Student: This site on a bacterial thioesterase domain-containing protein offers a strand edge with backbone groups to hydrogen-bond, and oily side chains mixed with charged ones. How does a 63-residue minibinder satisfy all that chemistry?

The target sequence is: MIKISVLDFLKKMIAGTLTSDITSMKYPTAISKTLKMKIIEIEYGKATVEIEADDEIHGNQQGTVHGGLLCELADAAIGTAHSTVIGENESFTSLEFKINFFRPVWKDSLRAIAKPVQSGKTITVYNCEIKSSDGKTIALASSTVMTLRGEKAIGR

The starting binder is: SNYSIAEKVEIAMDEFKKEFNGPSEDDIDQATIWFGAEDLDSPYDEVTVKDKNGNELEVEVPR

Modelled complex:
Amino acid sequence: MIKISVLDFLKKMIAGTLTSDITSMKYPTAISKTLKMKIIEIEYGKATVEIEADDEIHGNQQGTVHGGLLCELADAAIGTAHSTVIGENESFTSLEFKINFFRPVWKDSLRAIAKPVQSGKTITVYNCEIKSSDGKTIALASSTVMTLRGEKAIGR
Amino acid sequence: SNYSIAEKVEIAMDEFKKEFNGPSEDDIDQATIWFGAEDLDSPYDEVTVKDKNGNELEVEVPR
């Protein structure tokens, strides 16, 4: 059993080379398993998460993929990105999440690409662009994330 | 939180559609969630939903 950084763990998970490695956070998350989201790219402070969106599974009343799914996908990408930069005794929480919807989706492979805009010791701001398989921008999210330390990190 | 981001947004979008009698989600162009993240005792988060026509609704959703 070897404890490694979140970043190294996720690189191994993507490559399919995990053995007895562990890290300070649980992966995959319950929601990512339920929605079948996959982390497909990872770097320090950056993450790409993919989902096979399908209006029969994720659809709204208009027959397109529900905006709530797009929010979950972006939040998963942002949370994954931030987990690579915080320490093992740290956690984080969202202060704000905003999303703009540009295009409807019926059935497509969507990629949410999270990158930091501004990083401080406590506050980090992320952008996350959700793209269709043909490269069109479906939605753009931003989020302000607060890193929690010490007693505030406990139970988070 | 007992509610996912998707559930919070869905609750707010449903209230928006009721308020403005607009069944089309395609007209909604923005959602913003303000978390009671620094106050762990707050039972609510706040979701603001806007559409392309300038309609806006602020909805308290369970945390």

Tutor: The structures and binding outcomes here are all predictions, with no measured affinities behind them. At the start, binder residues 29 to 35 pair backbone to backbone with the target strand from L95 to F101. The binder's first helix lies against target G68, C71, E72 and D75, and a binder loop reaches target N60, Q62 and H66.

Student: After the swaps D29V and A31V, does the binder attach better than before?

Tutor: Yes, it is predicted to attach better. Both positions keep their backbone hydrogen bonds, 29 to target F101 and 31 to target I99. Binder V31 now also rests against the F101 ring, as does binder I28. Better nonpolar cover for that ring is a plausible reason, though neither swap is tested alone. This mutant becomes the current lead.

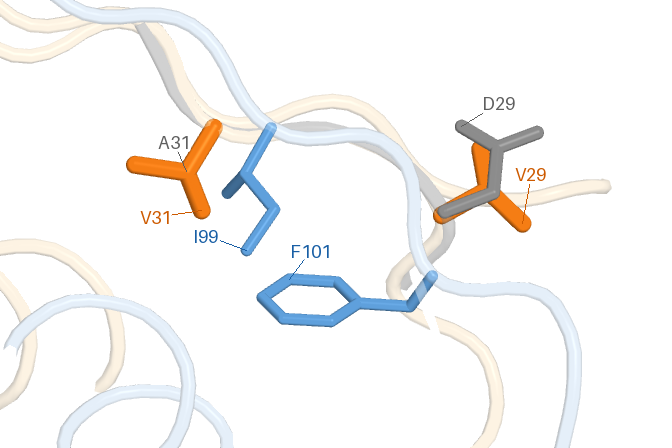
D29V and A31V are shown by target I99 and F101, with old side chains gray, new ones orange and target residues blue. These views use one predicted model apiece and draw its polar contacts as dashes; some don't hold up in repeat predictions, and the text doesn't count them.

Student: Does I5N with E38D improve binding, or is it a liability?

Tutor: It's a large predicted liability. Binder I5 lies against target C71 and D75, whereas asparagine hydrogen-bonds to D75 and touches target E72 but leaves C71. Position 38 has no steady contact either way. Binder Q30 also loses its bond to target N100, and binder I33 its packing with target F97. The new hydrogen bond seems a poor trade for nonpolar contact.

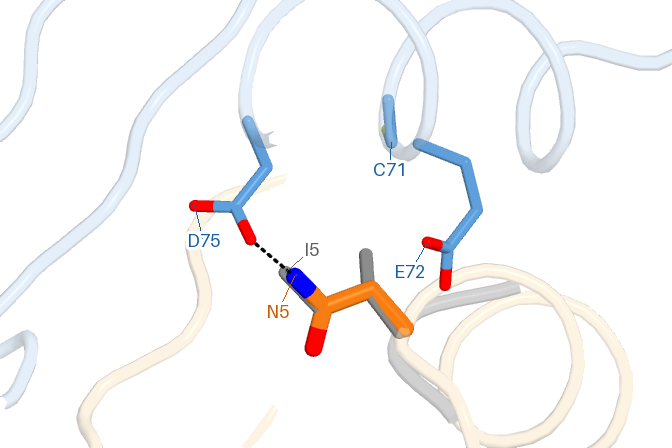
I5N is shown with target C71, E72 and D75.

Student: Quick question: do S24H, D26Q and Q30D make it bind better?

Tutor: No, it is predicted to bind worse. Binder H24 adds a hydrogen bond to target Q62, but position 26 gives up its bond to target T64, and position 30 its bond to target N100. Those losses may outweigh the gain.

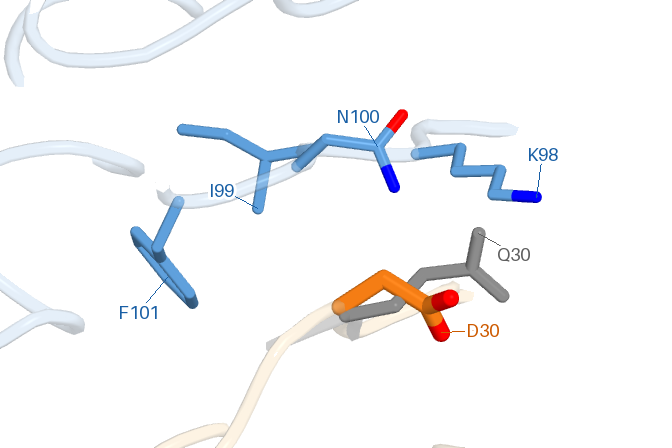
Q30D is shown with target K98, I99, N100 and F101.

Student: Gain, loss or no change from I5N and Q30E?

Tutor: A large predicted loss. Binder E30 keeps the bond to target N100 and adds a salt bridge to target K98, which looks favorable. But binder N5 again bonds to target D75 and abandons target C71. Both mutants carrying I5N fare badly, which casts suspicion on that swap.

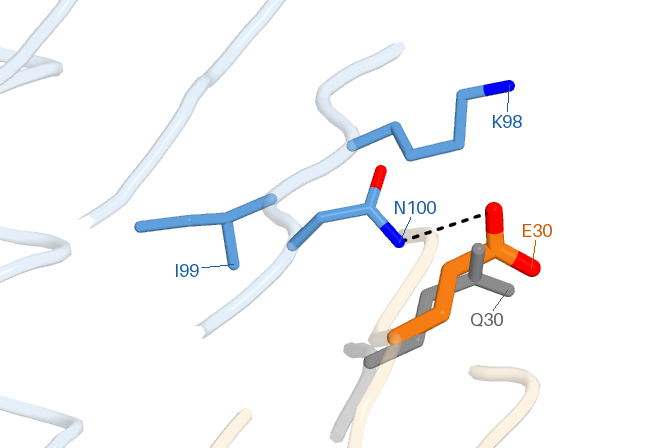
Q30E appears beside target K98, I99 and N100.

Student: Do V31T, E38D and D39I bring stronger binding than the current lead has?

Tutor: No, predicted binding weakens. Threonine has valine's shape with a hydroxyl replacing a methyl, and it loses the contact with target F101. Binder I33 also slips off target F97. Binder D38 gains a salt bridge to target R156 and binder I39 meets target L95, but these apparently cannot make up for the lost ring contacts.

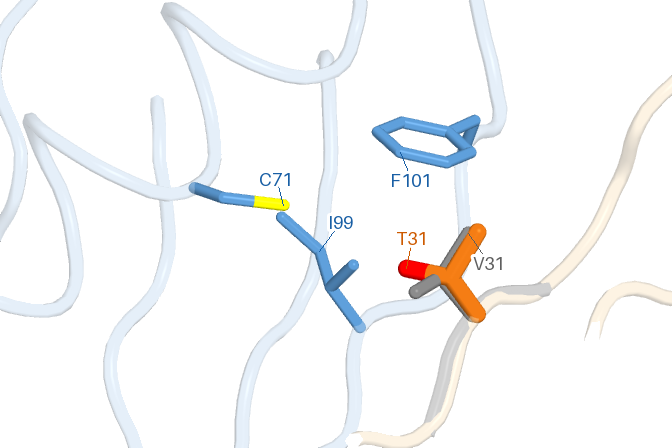
V31T is shown with target C71, I99 and F101.

Student: After I5V, V29D and V31A, does the binder attach better?

Tutor: No, it is expected to attach less well. Two swaps restore starting residues, so the strand still pairs but position 31 no longer reaches target F101. The shorter binder V5 touches target D75 and F97 but misses C71. Less nonpolar bulk at both spots is a likely cause.

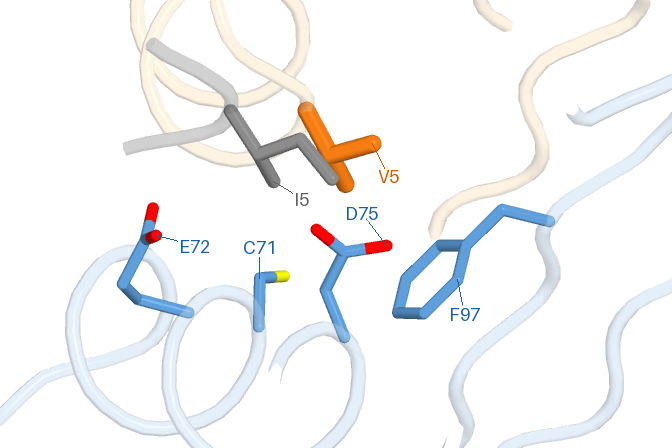
I5V appears among target C71, E72, D75 and F97.

Student: Do T32Q, W34N and E38P improve binding, or are they a liability?

Tutor: They improve predicted binding, and this mutant becomes the current lead. The contacts don't explain why. Binder Q32 leans on target K98 as threonine did, binder N34 keeps little of tryptophan's contact with target E96, and binder P38 only grazes target M146.

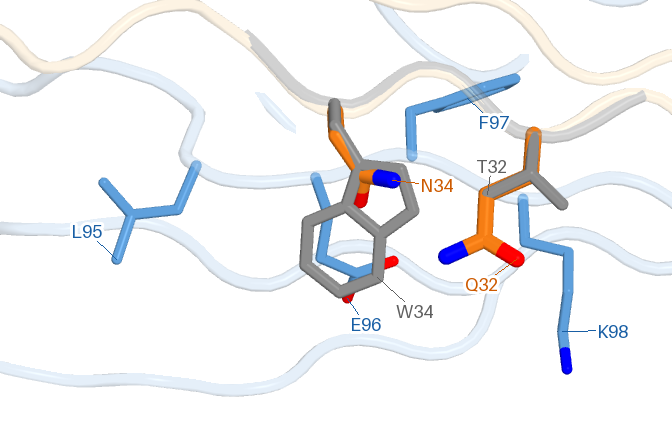
T32Q and W34N are shown along target L95, E96, F97 and K98.

Student: Do S4N and Q30H make it bind better?

Tutor: No, it binds worse in the prediction. Binder S4 only brushes target E72, and asparagine finds no steady partner. Histidine at 30 keeps both of glutamine's contacts, with target K98 and N100, so the interface offers no clear reason.

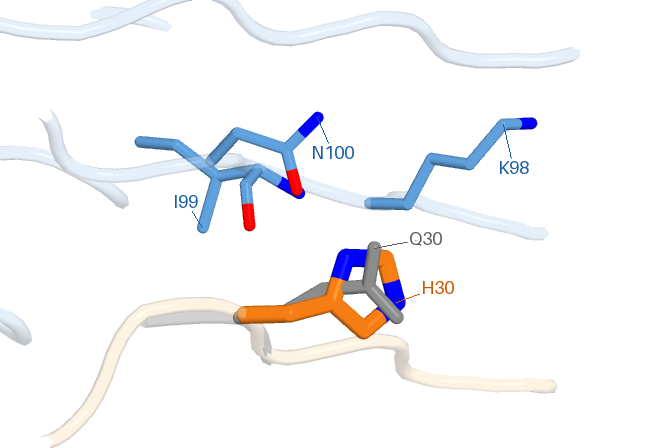
Q30H is shown with target K98, I99 and N100.

Student: Gain, loss or no change from M13L and I33R?

Tutor: A large predicted loss. In the current lead, binder M13 touches target F101 and binder I33 sits against target F97. The mutant cannot be placed reliably, so its contacts are unknown. Forcing a long, charged arginine into a nonpolar spot could be costly, though M13L may contribute.

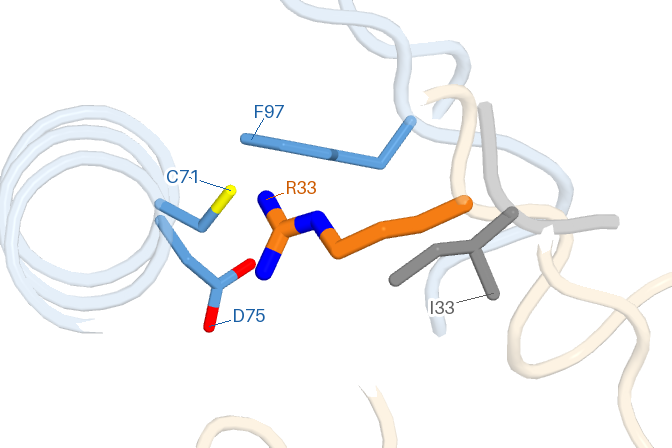
I33R is shown by target C71, D75 and F97, with the mutant laid onto the current lead's pose.

Student: Do S4K, E10S and I33Y bring about stronger binding?

Tutor: No, modelled binding weakens. Binder Y33 keeps the backbone bond to target F97 but loses isoleucine's side-chain packing there, so a bigger ring is apparently no substitute. The short S10 on the binder scarcely reaches target H66, which glutamate lay against, and position 4 stays marginal.

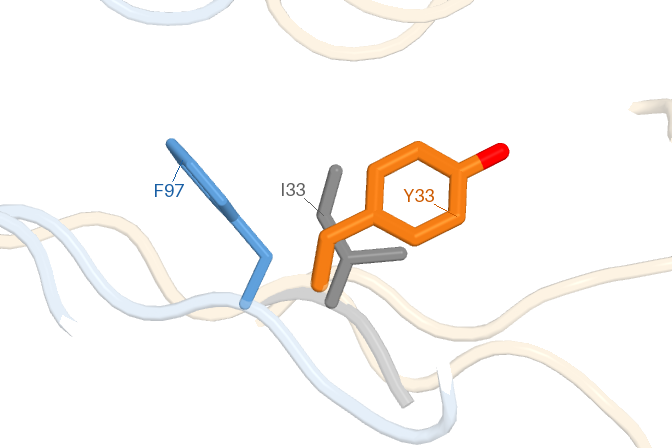
I33Y appears beside target F97.

Student: With S4Y and I28L, does the binder attach better?

Tutor: No, it is predicted to attach less well. Position 4 still only skims target E72, binder L28 touches target F101 as isoleucine did, and binder Y3 gains a contact with target I31. These contacts leave the decline unexplained.

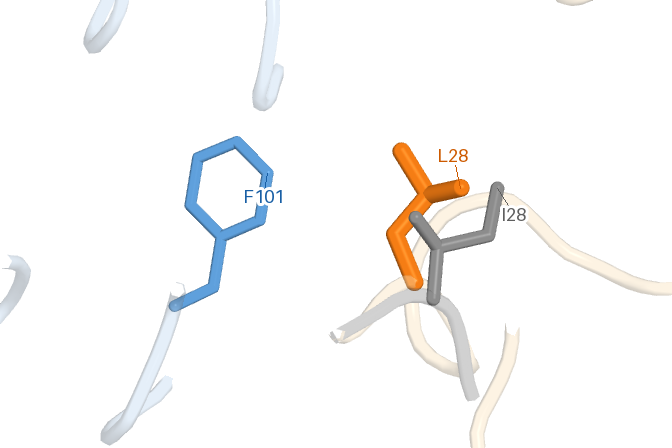
I28L is shown with target F101.

Student: Is I33L with D39L an improvement or a liability?

Tutor: Neither; it's predicted to be about neutral, so the current lead stays. Binder L33 preserves both the backbone bond and the packing with target F97, which suggests that a similar aliphatic side chain is acceptable there. Position 39 trades a faint contact with target K152 for one with target L95.

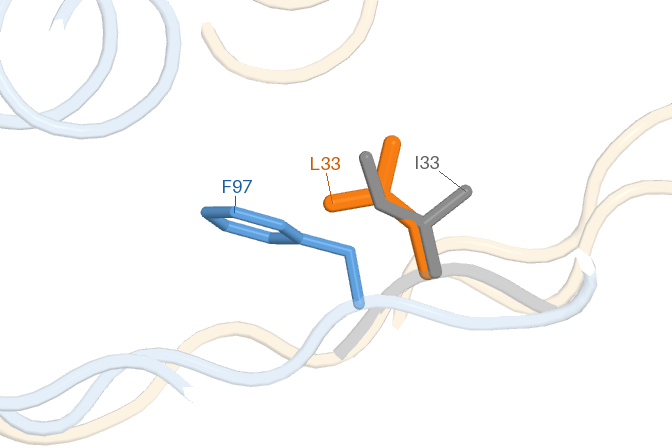
I33L appears next to target F97.

Student: Do V9D, S24R and V31S make it bind better?

Tutor: No, it is predicted to bind far worse, and no dependable bound arrangement emerges. In the current lead, binder V9 nestles against target G68 and C71, binder V31 against target F101, and binder S24 against target Q62. Making the two valines charged or polar plausibly undermines helix and strand together, but S24R cannot be cleared.

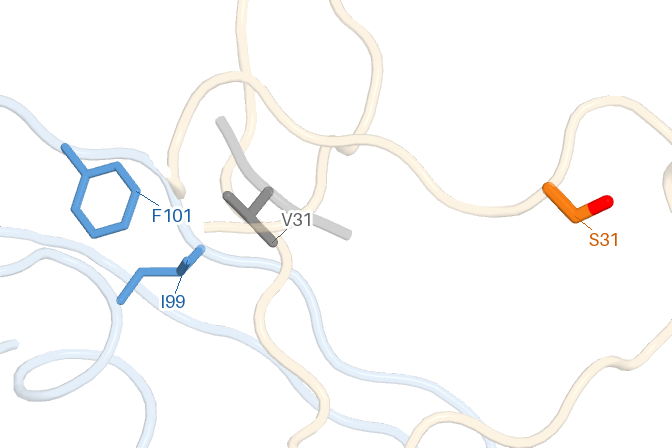
V31S is shown by target I99 and F101, with the mutant laid onto the current lead's pose.

Student: Gain, loss or no change from I5E and F35M?

Tutor: A predicted loss. Binder E5 hydrogen-bonds to target S94, but it leaves target C71 and brings a negative charge close to target D75. Binder M35 keeps the backbone bond to target L95 while losing phenylalanine's contact with target F97. Both repulsion and thinner packing could be responsible.

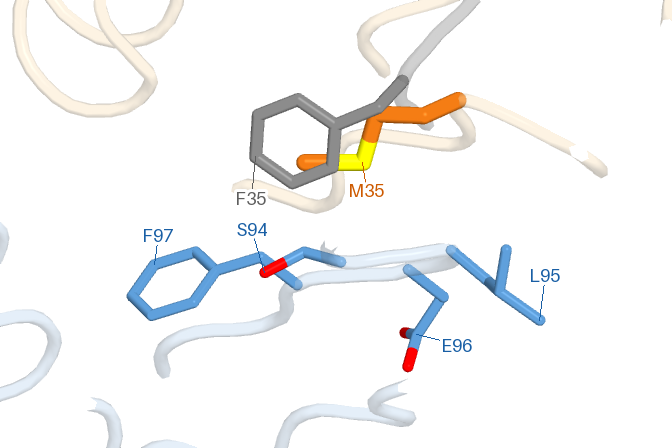
F35M is shown with target S94, L95, E96 and F97.

Student: Do Q32E and N34R give stronger binding than the current lead?

Tutor: No; computed binding roughly matches it, and neither swap is kept. Binder E32 still touches target K98 but sits near the like charge of target E96, while binder R34 merely grazes target L95. Neither new charge forms a salt bridge, which may be why nothing is gained.

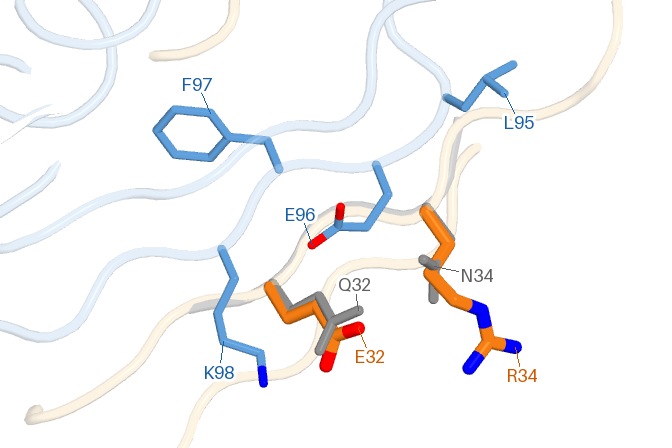
Q32E and N34R appear along target L95, E96, F97 and K98.

Student: After I5L and G22L, does the binder attach better?

Tutor: Yes, it is predicted to attach better, and this mutant becomes the current lead. Binder L5 retains the contacts with target C71 and D75 and the backbone bond to target E72, and now packs against E72 as well. Leucine branches farther from the backbone than isoleucine, which may fit this helix surface better. Binder L22 has no steady target contact, but it could affect the loop, so the credit belongs to the pair.

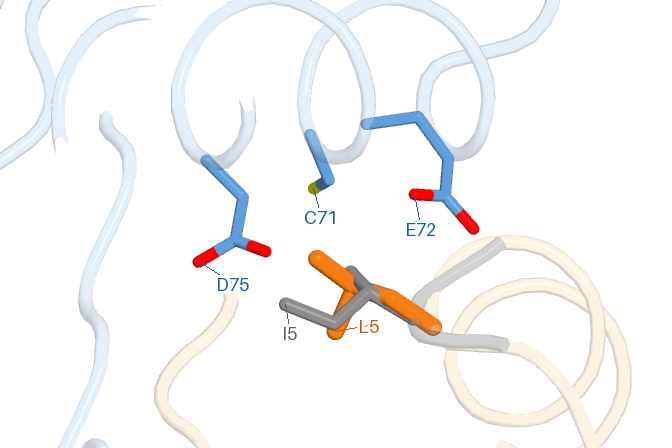
I5L is shown with target C71, E72 and D75.

Student: Do V9S and V31Y improve binding, or are they a liability?

Tutor: They're a large predicted liability. Binder S9 loses valine's snug fit on target G68 and C71, while binder Y31 spreads across target C71, I99 and F101. Binder M13 loses target F101, and binder E10 and E25 lose contacts with target H66. Serine may be too small and polar, and tyrosine may crowd the binder's helix.

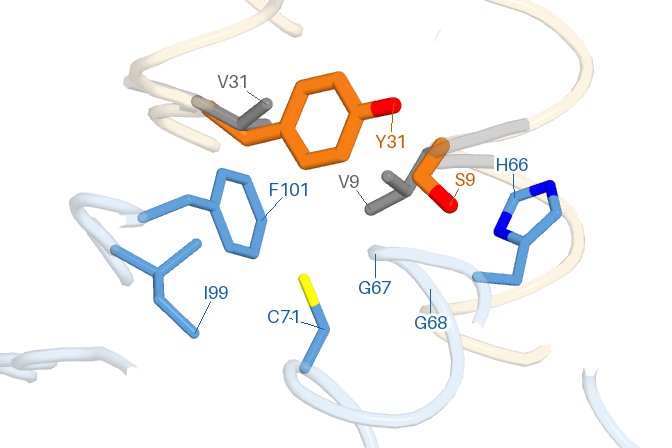
V31Y and V9S appear with target H66, G67, G68, C71, I99 and F101.

Student: Do L5V and V31A make it bind better?

Tutor: No, predicted binding is worse. Binder V5 touches target D75 and F97 but not C71 or E72, and binder A31 falls short of target F101. This echoes the earlier mutant with V5 and A31, now with binder V29 retained, so shrinking these two side chains appears sufficient to do harm.

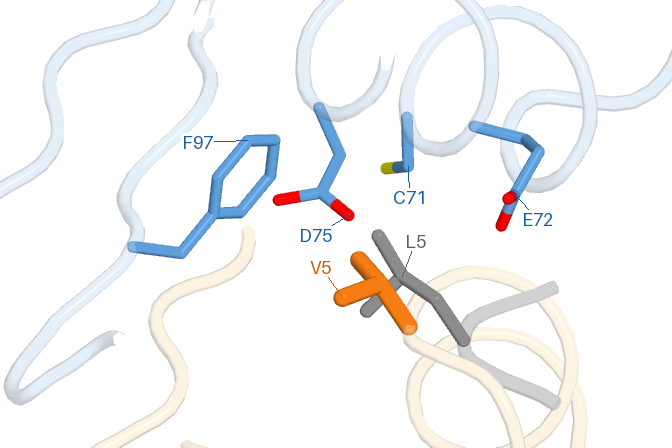
L5V is shown among target C71, E72, D75 and F97.

Student: Gain, loss or no change from E25Q and I33E?

Tutor: A large predicted loss. Binder Q25 still hydrogen-bonds to target N60 and the G67 backbone, and adds the target V65 backbone, but loses target H66. Binder E33 keeps its backbone bond while putting a charge beside the oily target F97. Binder G36 and P38 also lose their contacts. Either swap could matter, though both mutants with a charge at 33 fare very poorly.

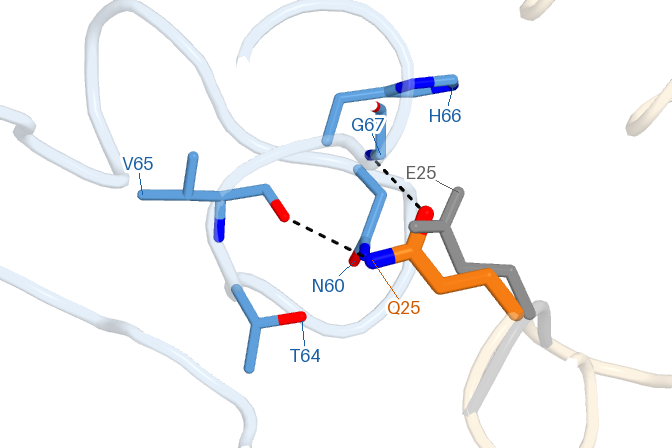
E25Q is shown with target N60, T64, V65, H66 and G67.

Student: Which design comes out best overall?

Tutor: The one carrying I5L, G22L, D29V, A31V, T32Q, W34N and E38P. It is predicted to bind far better than the start, with a confidently modelled interface.

Its sequence is: SNYSLAEKVEIAMDEFKKEFNLPSEDDIVQVQINFGAPDLDSPYDEVTVKDKNGNELEVEVPR

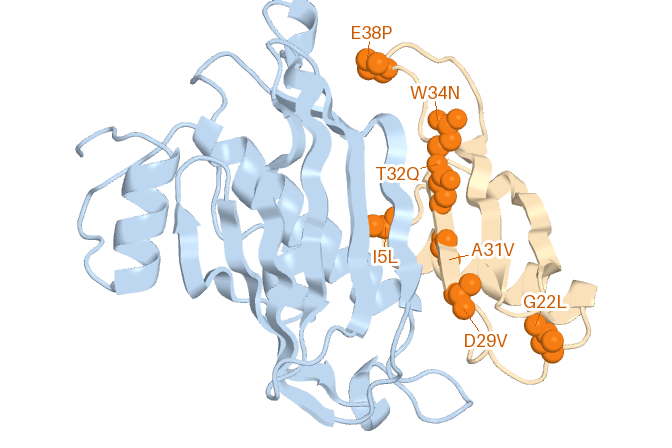
The whole final complex is shown with the target pale blue, the binder pale orange and the side chains that differ from the start as orange spheres.

Student: So what does this target want from a binder?

Tutor: The predictions favor a paired strand backed by well-sized nonpolar side chains. Binder positions 29, 31, 33 and 35 make backbone bonds to target F101, I99, F97 and L95, but many poorer mutants keep those bonds, so pairing alone seems insufficient. The favored side chains are valine at 31 against target F101, isoleucine or leucine at 33 beside target F97, and the original phenylalanine at 35.

On the binder's helix, they favor leucine at 5 and valine at 9, both covering target C71, with M13 retained against target F101. Position 5 appears to want hydrocarbon despite the target acids nearby. Around this core, the best design keeps binder E25 hydrogen-bonded to target N60 and H66, and binder Q30 to target N100. Binder positions 32 and 34 look more permissive.

Since every mutant combines swaps, these single-position preferences are inferences. Within that limit, the predictions argue against polar or charged side chains at binder positions 5, 9, 31 and 33, against shrinking 5 and 31, and against tyrosine at 31 or 33. They also argue against giving up that nonpolar packing for an extra hydrogen bond or salt bridge.